Editing a minibinder against a zinc-ribbon domain-containing protein

The target is a zinc-ribbon domain-containing protein from Eubacteriales.

Target sequence: MFYLFCSYCGEKLPDTALFCHKCGAKIGSAPTVANKVKLILDRASQVYLVNPPIKAVVNGTIYVSIENGHTETVELDPGPCVVELSGSFRKAKLEFDLQKDTVVEIGFNRITGKLTASIK

Starting binder sequence: SEEDYEYEVLIEDQNGNRTKIPVPKGSKFEELKKMLIEIAEELKKNGVKVSELDGKAESDDPDLIIGYMISFVKNGKTYTIAIMMKKEKQ

Modelled complex:
Amino acid sequence: MFYLFCSYCGEKLPDTALFCHKCGAKIGSAPTVANKVKLILDRASQVYLVNPPIKAVVNGTIYVSIENGHTETVELDPGPCVVELSGSFRKAKLEFDLQKDTVVEIGFNRITGKLTASIK
Amino acid sequence: SEEDYEYEVLIEDQNGNRTKIPVPKGSKFEELKKMLIEIAEELKKNGVKVSELDGKAESDDPDLIIGYMISFVKNGKTYTIAIMMKKEKQ
């Protein structure tokens, strides 16, 4: 006689079970990996009278608008991460492996005017 | 000198939508900069805050350099007007 264990709640089940009788989960399905990490987009405060927002596109799918001196947080699965930034006719791209909560510093270089992004 | 470039004047809203501002063919940088300065002064005269970037900066288009730029807020929306300098001129 063989047994299965529910992948969601751990209940012991007959190996012929289609659903867990304790939690109702379908046998053979797996819980989604729940380990998210935070991508923290930290825009440096600039002293100009008008500071247009910087738009960020994360992994081609997540859209964030970052105001001057503000921080925006995105929760993602660990893995390859692409941050594409644009604003005021400038752009930047940062590619890295996101495995832990990570702060990206964003701003405009005061001398060159370049839109910059770097891991803190 | 900036006289060795072709120029475009673009306005961008805060969502990145761009429109060309018509300028006379053969316009020189100094004439275009004067135009933007006059726009900035009219905005300030009407109580609108304006930021200016005076100096060359890299743009999101590798063929274009920002030569002069103003940013302002009107009716709660942010706008940027830039003189773009096209690098292909020899």

Every structure here is computed, and the effect of each edit is inferred from a prediction rather than measured.

Q: The binder's Thr78, on its fifth strand, rests against the target's Pro52. Does the T78F variant represent an improvement in predicted binding?

A: Yes, an improvement. Phe78 lies across the target's Val50, Asn51, Pro52 and Pro53. Its broad ring probably covers more of this largely nonpolar loop than threonine can. T78F enters the parent sequence, the best design so far, on which the next step builds.

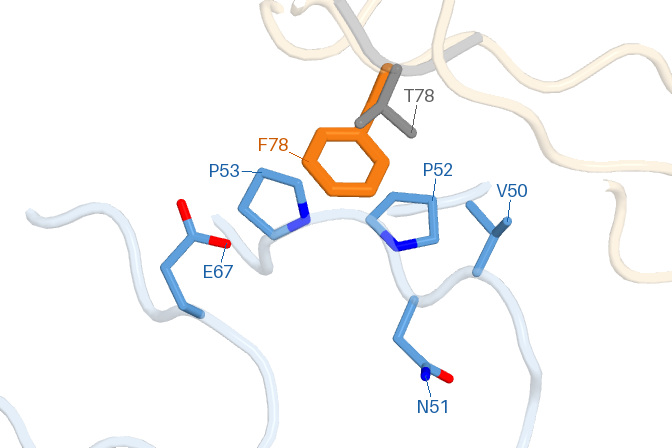
T78F beside the target's Val50 to Pro53 and Glu67, with the old side chain gray, the new one orange and target residues blue. The close-ups each come from a single predicted structure, whose polar contacts are dashed; only those that persist from model to model count as bonds in the text.

Q: The binder's Glu12 hydrogen-bonds to the backbone of the target's Ser88 and Phe89, and both it and Arg18, one strand over, touch Phe89. If you tried E12R with R18H, what would you anticipate?

A: A steep predicted decline. The binder no longer has a reliable modelled placement. Reversing the charge at position 12 may disrupt the backbone bonds, but either edit could be responsible. Both are dropped.

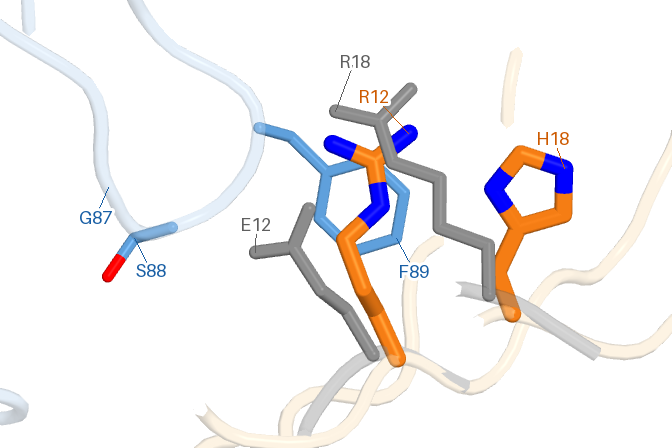
E12R and R18H with the target's Gly87, Ser88 and Phe89.

Q: Ser51, on the binder's third strand, touches the target's Val50 and hydrogen-bonds to the backbone of Leu49 and Val50. Gain, loss or no change from S51N?

A: A predicted loss, so serine stays. Asn51 still touches the target's Val50 but makes neither hydrogen bond. The binder's Thr80 gains a bond to the target's Ser88, while contacts with Pro52 and Arg90 are among those lost. The longer amide probably cannot sit where the small hydroxyl does.

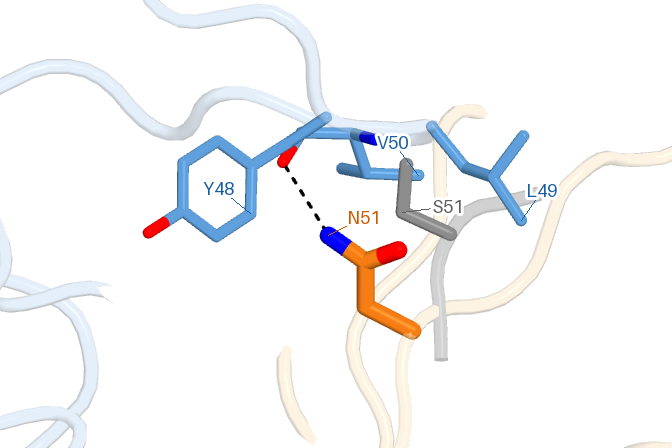
S51N with the target's Tyr48, Leu49 and Val50.

Q: The binder's Leu10, on the first strand, leans on the target's Phe89, while its Phe72 only grazes the target's Val50. If L10Q and F72Y were the only differences from the parent sequence, would predicted binding remain the same?

A: Yes, about the same. Gln10 still meets Phe89, Tyr72 still grazes Val50, and the binder's Ala57 picks up the target's Gly113. The added polarity seems tolerable, perhaps because both side chains keep their roles. Neither edit is kept.

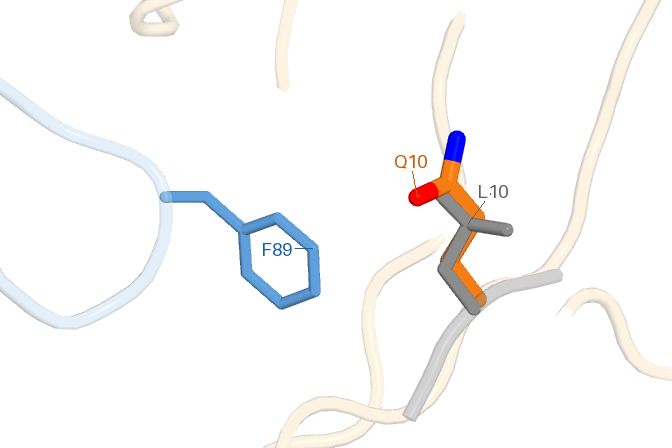
L10Q with the target's Phe89.

Q: Gly16, on the binder's second strand, has no lasting contact with the target. Does predicted binding rise after G16L?

A: Yes, it rises. Leu16 settles against the target's Lys55, although the binder's Asn15 gives up its backbone hydrogen bond to that residue. Lysine has a long hydrocarbon stem, and covering it with leucine plausibly outweighs the lost bond. G16L joins the parent sequence.

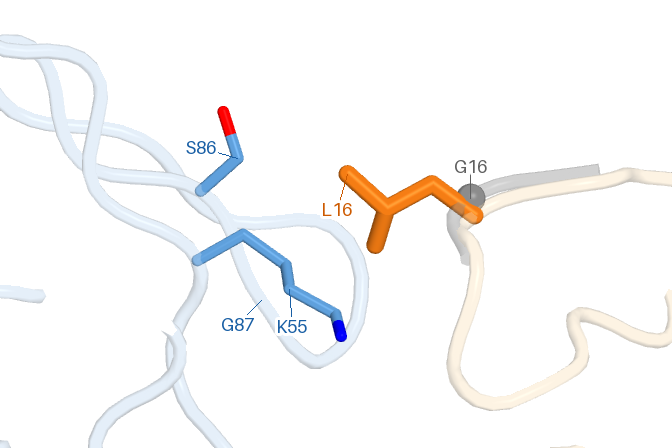
G16L with the target's Lys55, Ser86 and Gly87.

Q: With Leu16 in place, the binder's Ser51 still bonds to the backbone of the target's Leu49 and Val50. True or false: relative to this parent sequence, S51N would favor predicted binding.

A: False; it would strongly disfavor it. Asparagine again touches Val50 without either hydrogen bond, and the binder's Ser71 again loses the target's Pro52. A bond gained between the binder's Glu12 and the target's Ser88 backbone does not appear to compensate. The repeat points to a specific need for serine's geometry, and serine stays.

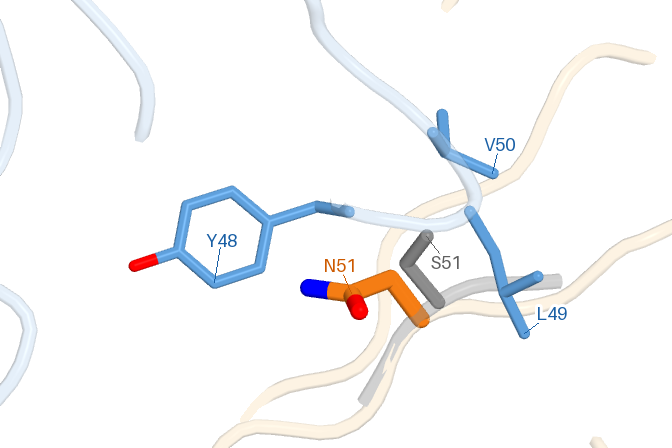
S51N with the target's Tyr48, Leu49 and Val50.

Q: The binder's Phe78 covers the target's loop from Val50 to Pro53. Is F78W predicted to improve binding?

A: No, it is a large regression, and it is discarded. Trp78 touches the same residues, and the binder's Glu58 gains a backbone bond to the target's Thr112. However, the binder's Ser71 loses the target's Val50, and its Met84 loses Phe89. The larger ring may shift the whole sheet, suggesting that extra size helps here only up to a point.

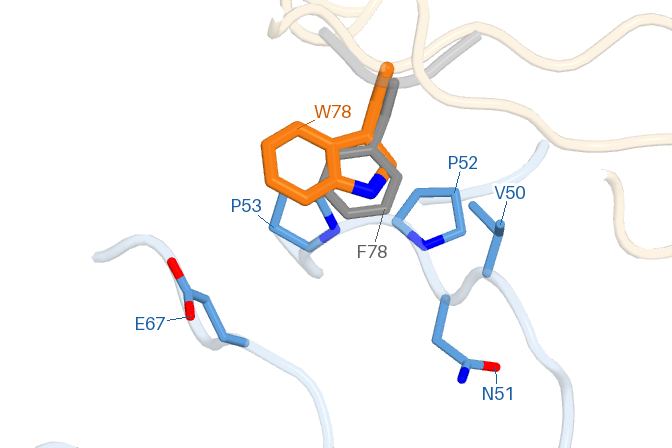
F78W with the target's Val50 to Pro53 and Glu67.

Q: Two binder loop residues, Gln14 and Lys49, touch the target's Pro53 and Leu49 respectively. What would you expect from Q14L together with K49W?

A: A sharp decline in predicted binding. No dependable bound structure emerges, so contacts cannot explain the result or separate the edits. Placing nonpolar side chains near nonpolar partners is evidently no guarantee. The parent sequence stands.

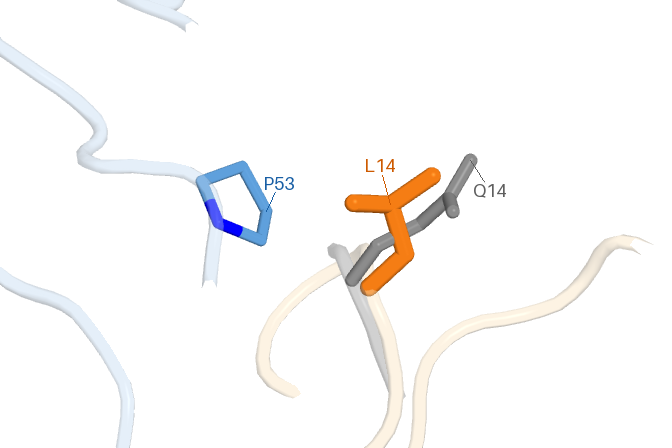
Q14L with the target's Pro53.

Q: Lys56, in a binder loop, just brushes the target's Thr112. Gain, loss or no change from K56M?

A: Essentially no predicted change. Met56 makes no consistent contact with the target. This side chain probably lies too far out for its charge to matter much, and the edit is not carried forward.

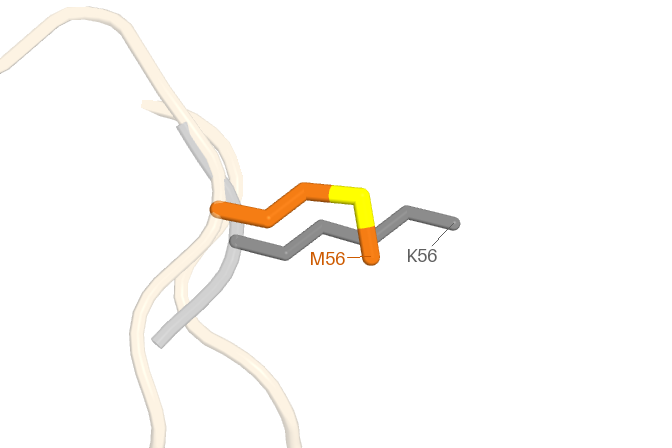
K56M, with no target residue close enough to be drawn.

Q: The binder's Ser71, on the fourth strand, touches the target's Val50 and Pro52, while Phe78 spans Val50 to Pro53. With S71A and F78L together, would predicted binding stay the same?

A: No, it would fall a long way, and the complex cannot be modelled with confidence. Removing a hydroxyl and an aromatic ring from the same patch may leave that loop poorly supported, though the blame cannot be divided. Both edits are set aside.

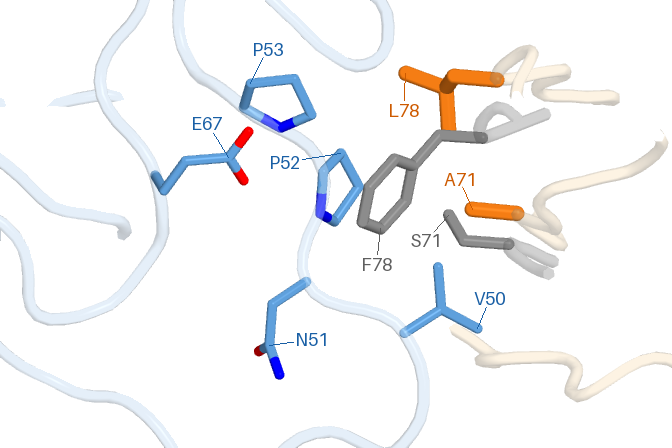
F78L and S71A with the target's Val50 to Pro53 and Glu67.

Q: Leu53, on the binder's third strand, scarcely reaches the target's Arg90. The binder's loop residue Asp60 touches the target's Phe89, Arg90 and Lys91, with a backbone-to-backbone hydrogen bond to Phe89 and another bond from its backbone to Lys91. Does predicted binding rise after L53I and D60Y?

A: Yes, it rises. Ile53 meets the target's Tyr48, while Tyr60 keeps the same neighbours and the Phe89 bond but loses the Lys91 bond. The binder's Glu12 now bonds to the target's Ser88 and Phe89 backbone, and Leu16 reaches Ser86. Better nonpolar packing could explain the gain, but this step alone cannot credit either edit. Both enter the parent sequence.

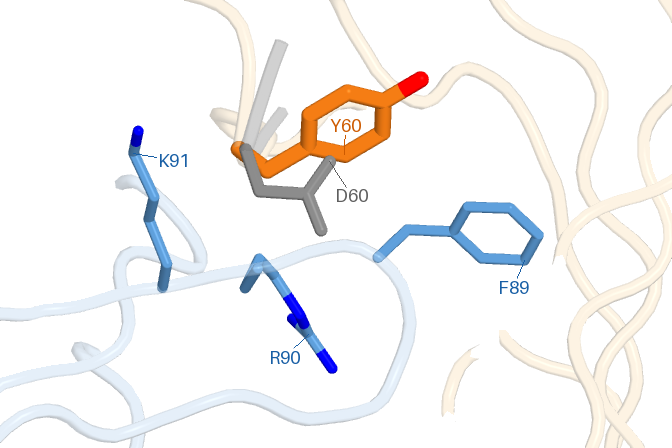
D60Y with the target's Phe89, Arg90 and Lys91.

Q: The binder's Arg18 lies against the target's Phe89. True or false: R18K would favor predicted binding.

A: False; it would be about unaffected. Lys18 also lies against Phe89, so either long, positively charged side chain seems to serve. Arginine remains.

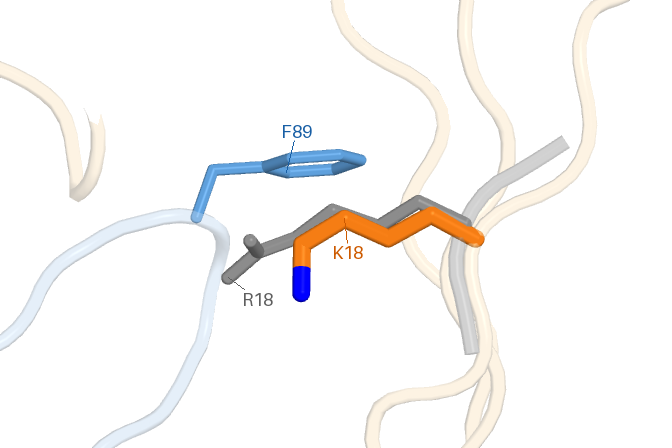
R18K with the target's Phe89.

Q: Met69, on the binder's fourth strand, makes only glancing contact with the target's Ser88 and Arg90. Does M69E represent an improvement in predicted binding?

A: Yes, an improvement. Glu69 forms a salt bridge with Arg90. The likely benefit is that a side chain doing little now offers a negative charge to a nearby positive one. M69E is carried forward.

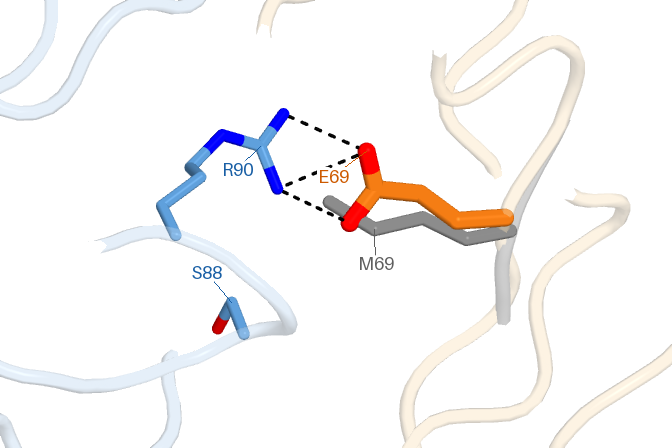
M69E with the target's Ser88 and Arg90.

Q: The binder's Ser51 continues to bond to the backbone of the target's Leu49 and Val50. If you tried S51F, what would you anticipate?

A: A large predicted decline, so serine is retained. Phe51 touches both residues but its ring cannot make those hydrogen bonds, and the binder loses contacts with the target's Tyr48, Gly113 and Lys114. As with asparagine, a larger side chain seems a poor substitute for a well-placed hydroxyl.

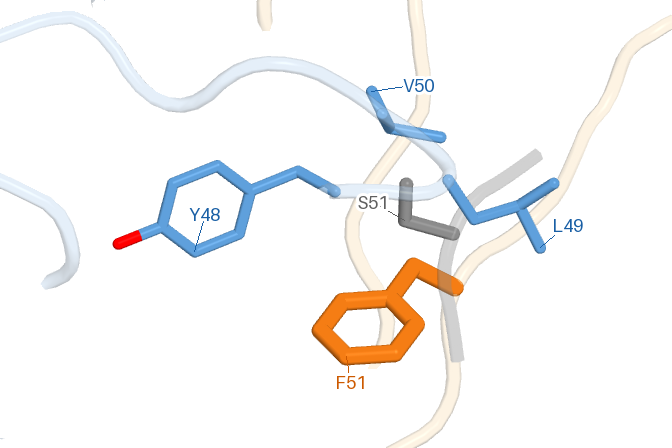
S51F with the target's Tyr48, Leu49 and Val50.

Q: The binder's Tyr60 sits against the target's Phe89, Arg90 and Lys91 and bonds to the Phe89 backbone. Gain, loss or no change from Y60D?

A: A predicted loss, and Tyr60 stays. Asp60 keeps those contacts, though the binder's Glu58 loses the target's Lys114. Because Ile53 is unchanged, this step shows that tyrosine contributes in its own right. Its ring may cover the arginine and lysine stems more usefully than aspartate complements their charge.

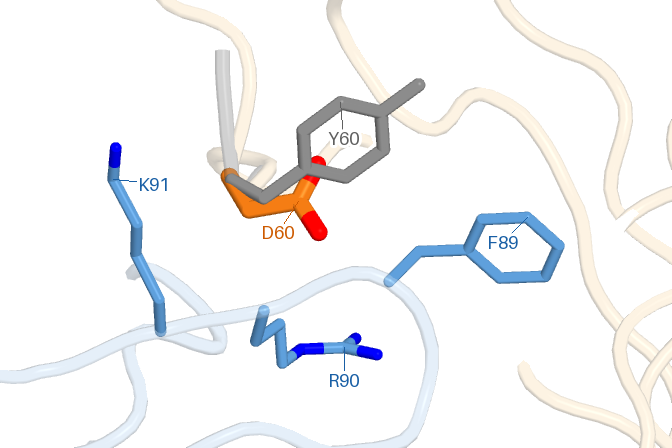
Y60D with the target's Phe89, Arg90 and Lys91.

Q: Ile66, on the binder's fourth strand, nestles against the target's Phe89 and Arg90. If I66F were the only difference, would predicted binding remain the same?

A: No, it would drop steeply. Phe66 touches both residues, and the binder's Tyr60 gains a backbone bond to the target's Lys91. Yet Tyr60 loses Arg90, and the binder's Met84 loses Phe89. The ring probably crowds an already filled site, and isoleucine is kept.

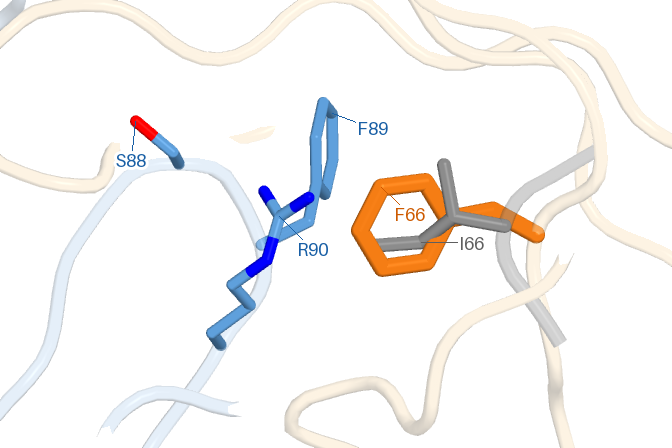
I66F with the target's Ser88, Phe89 and Arg90.

The best design overall carries G16L, L53I, D60Y, M69E and T78F. It is predicted to bind far better than the starting binder, with a confidently modelled interface.

Final binder sequence: SEEDYEYEVLIEDQNLNRTKIPVPKGSKFEELKKMLIEIAEELKKNGVKVSEIDGKAESYDPDLIIGYEISFVKNGKFYTIAIMMKKEKQ

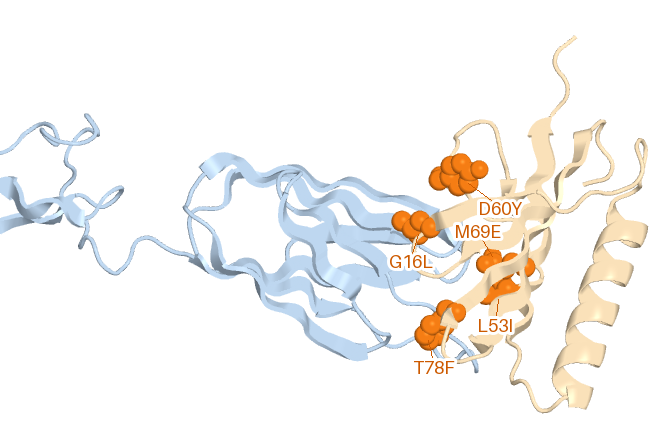
The final complex, with the target pale blue, the binder pale orange and side chains that differ from the start as orange spheres.

The predictions favor a binder that holds two target loops. Around the target's Phe89, the binder supplies Leu10, Glu12, Arg18, Tyr60, Ile66, Thr80, Ala82 and Met84, with Glu12 and the Tyr60 backbone bonding to the target's main chain. Here the models prefer tyrosine to aspartate at 60, compact isoleucine at 66, and an acid at 69 to pair with the target's Arg90. Binder position 18 accepts lysine as well as arginine.

Along the target's Leu49 to Pro53, they favor serine's small hydroxyl at binder position 51 and a phenylalanine ring at 78, with Ser71 alongside. Leucine at 16 usefully covers the target's Lys55, while Ile53 meets its Tyr48 but is never tested alone.

The predictions argue against larger side chains at binder positions 51 and 66, tryptophan at 78, and the pairs E12R with R18H, Q14L with K49W, and S71A with F78L. They reward reaching uncovered target surface while preserving the close fit and backbone bonds already in place.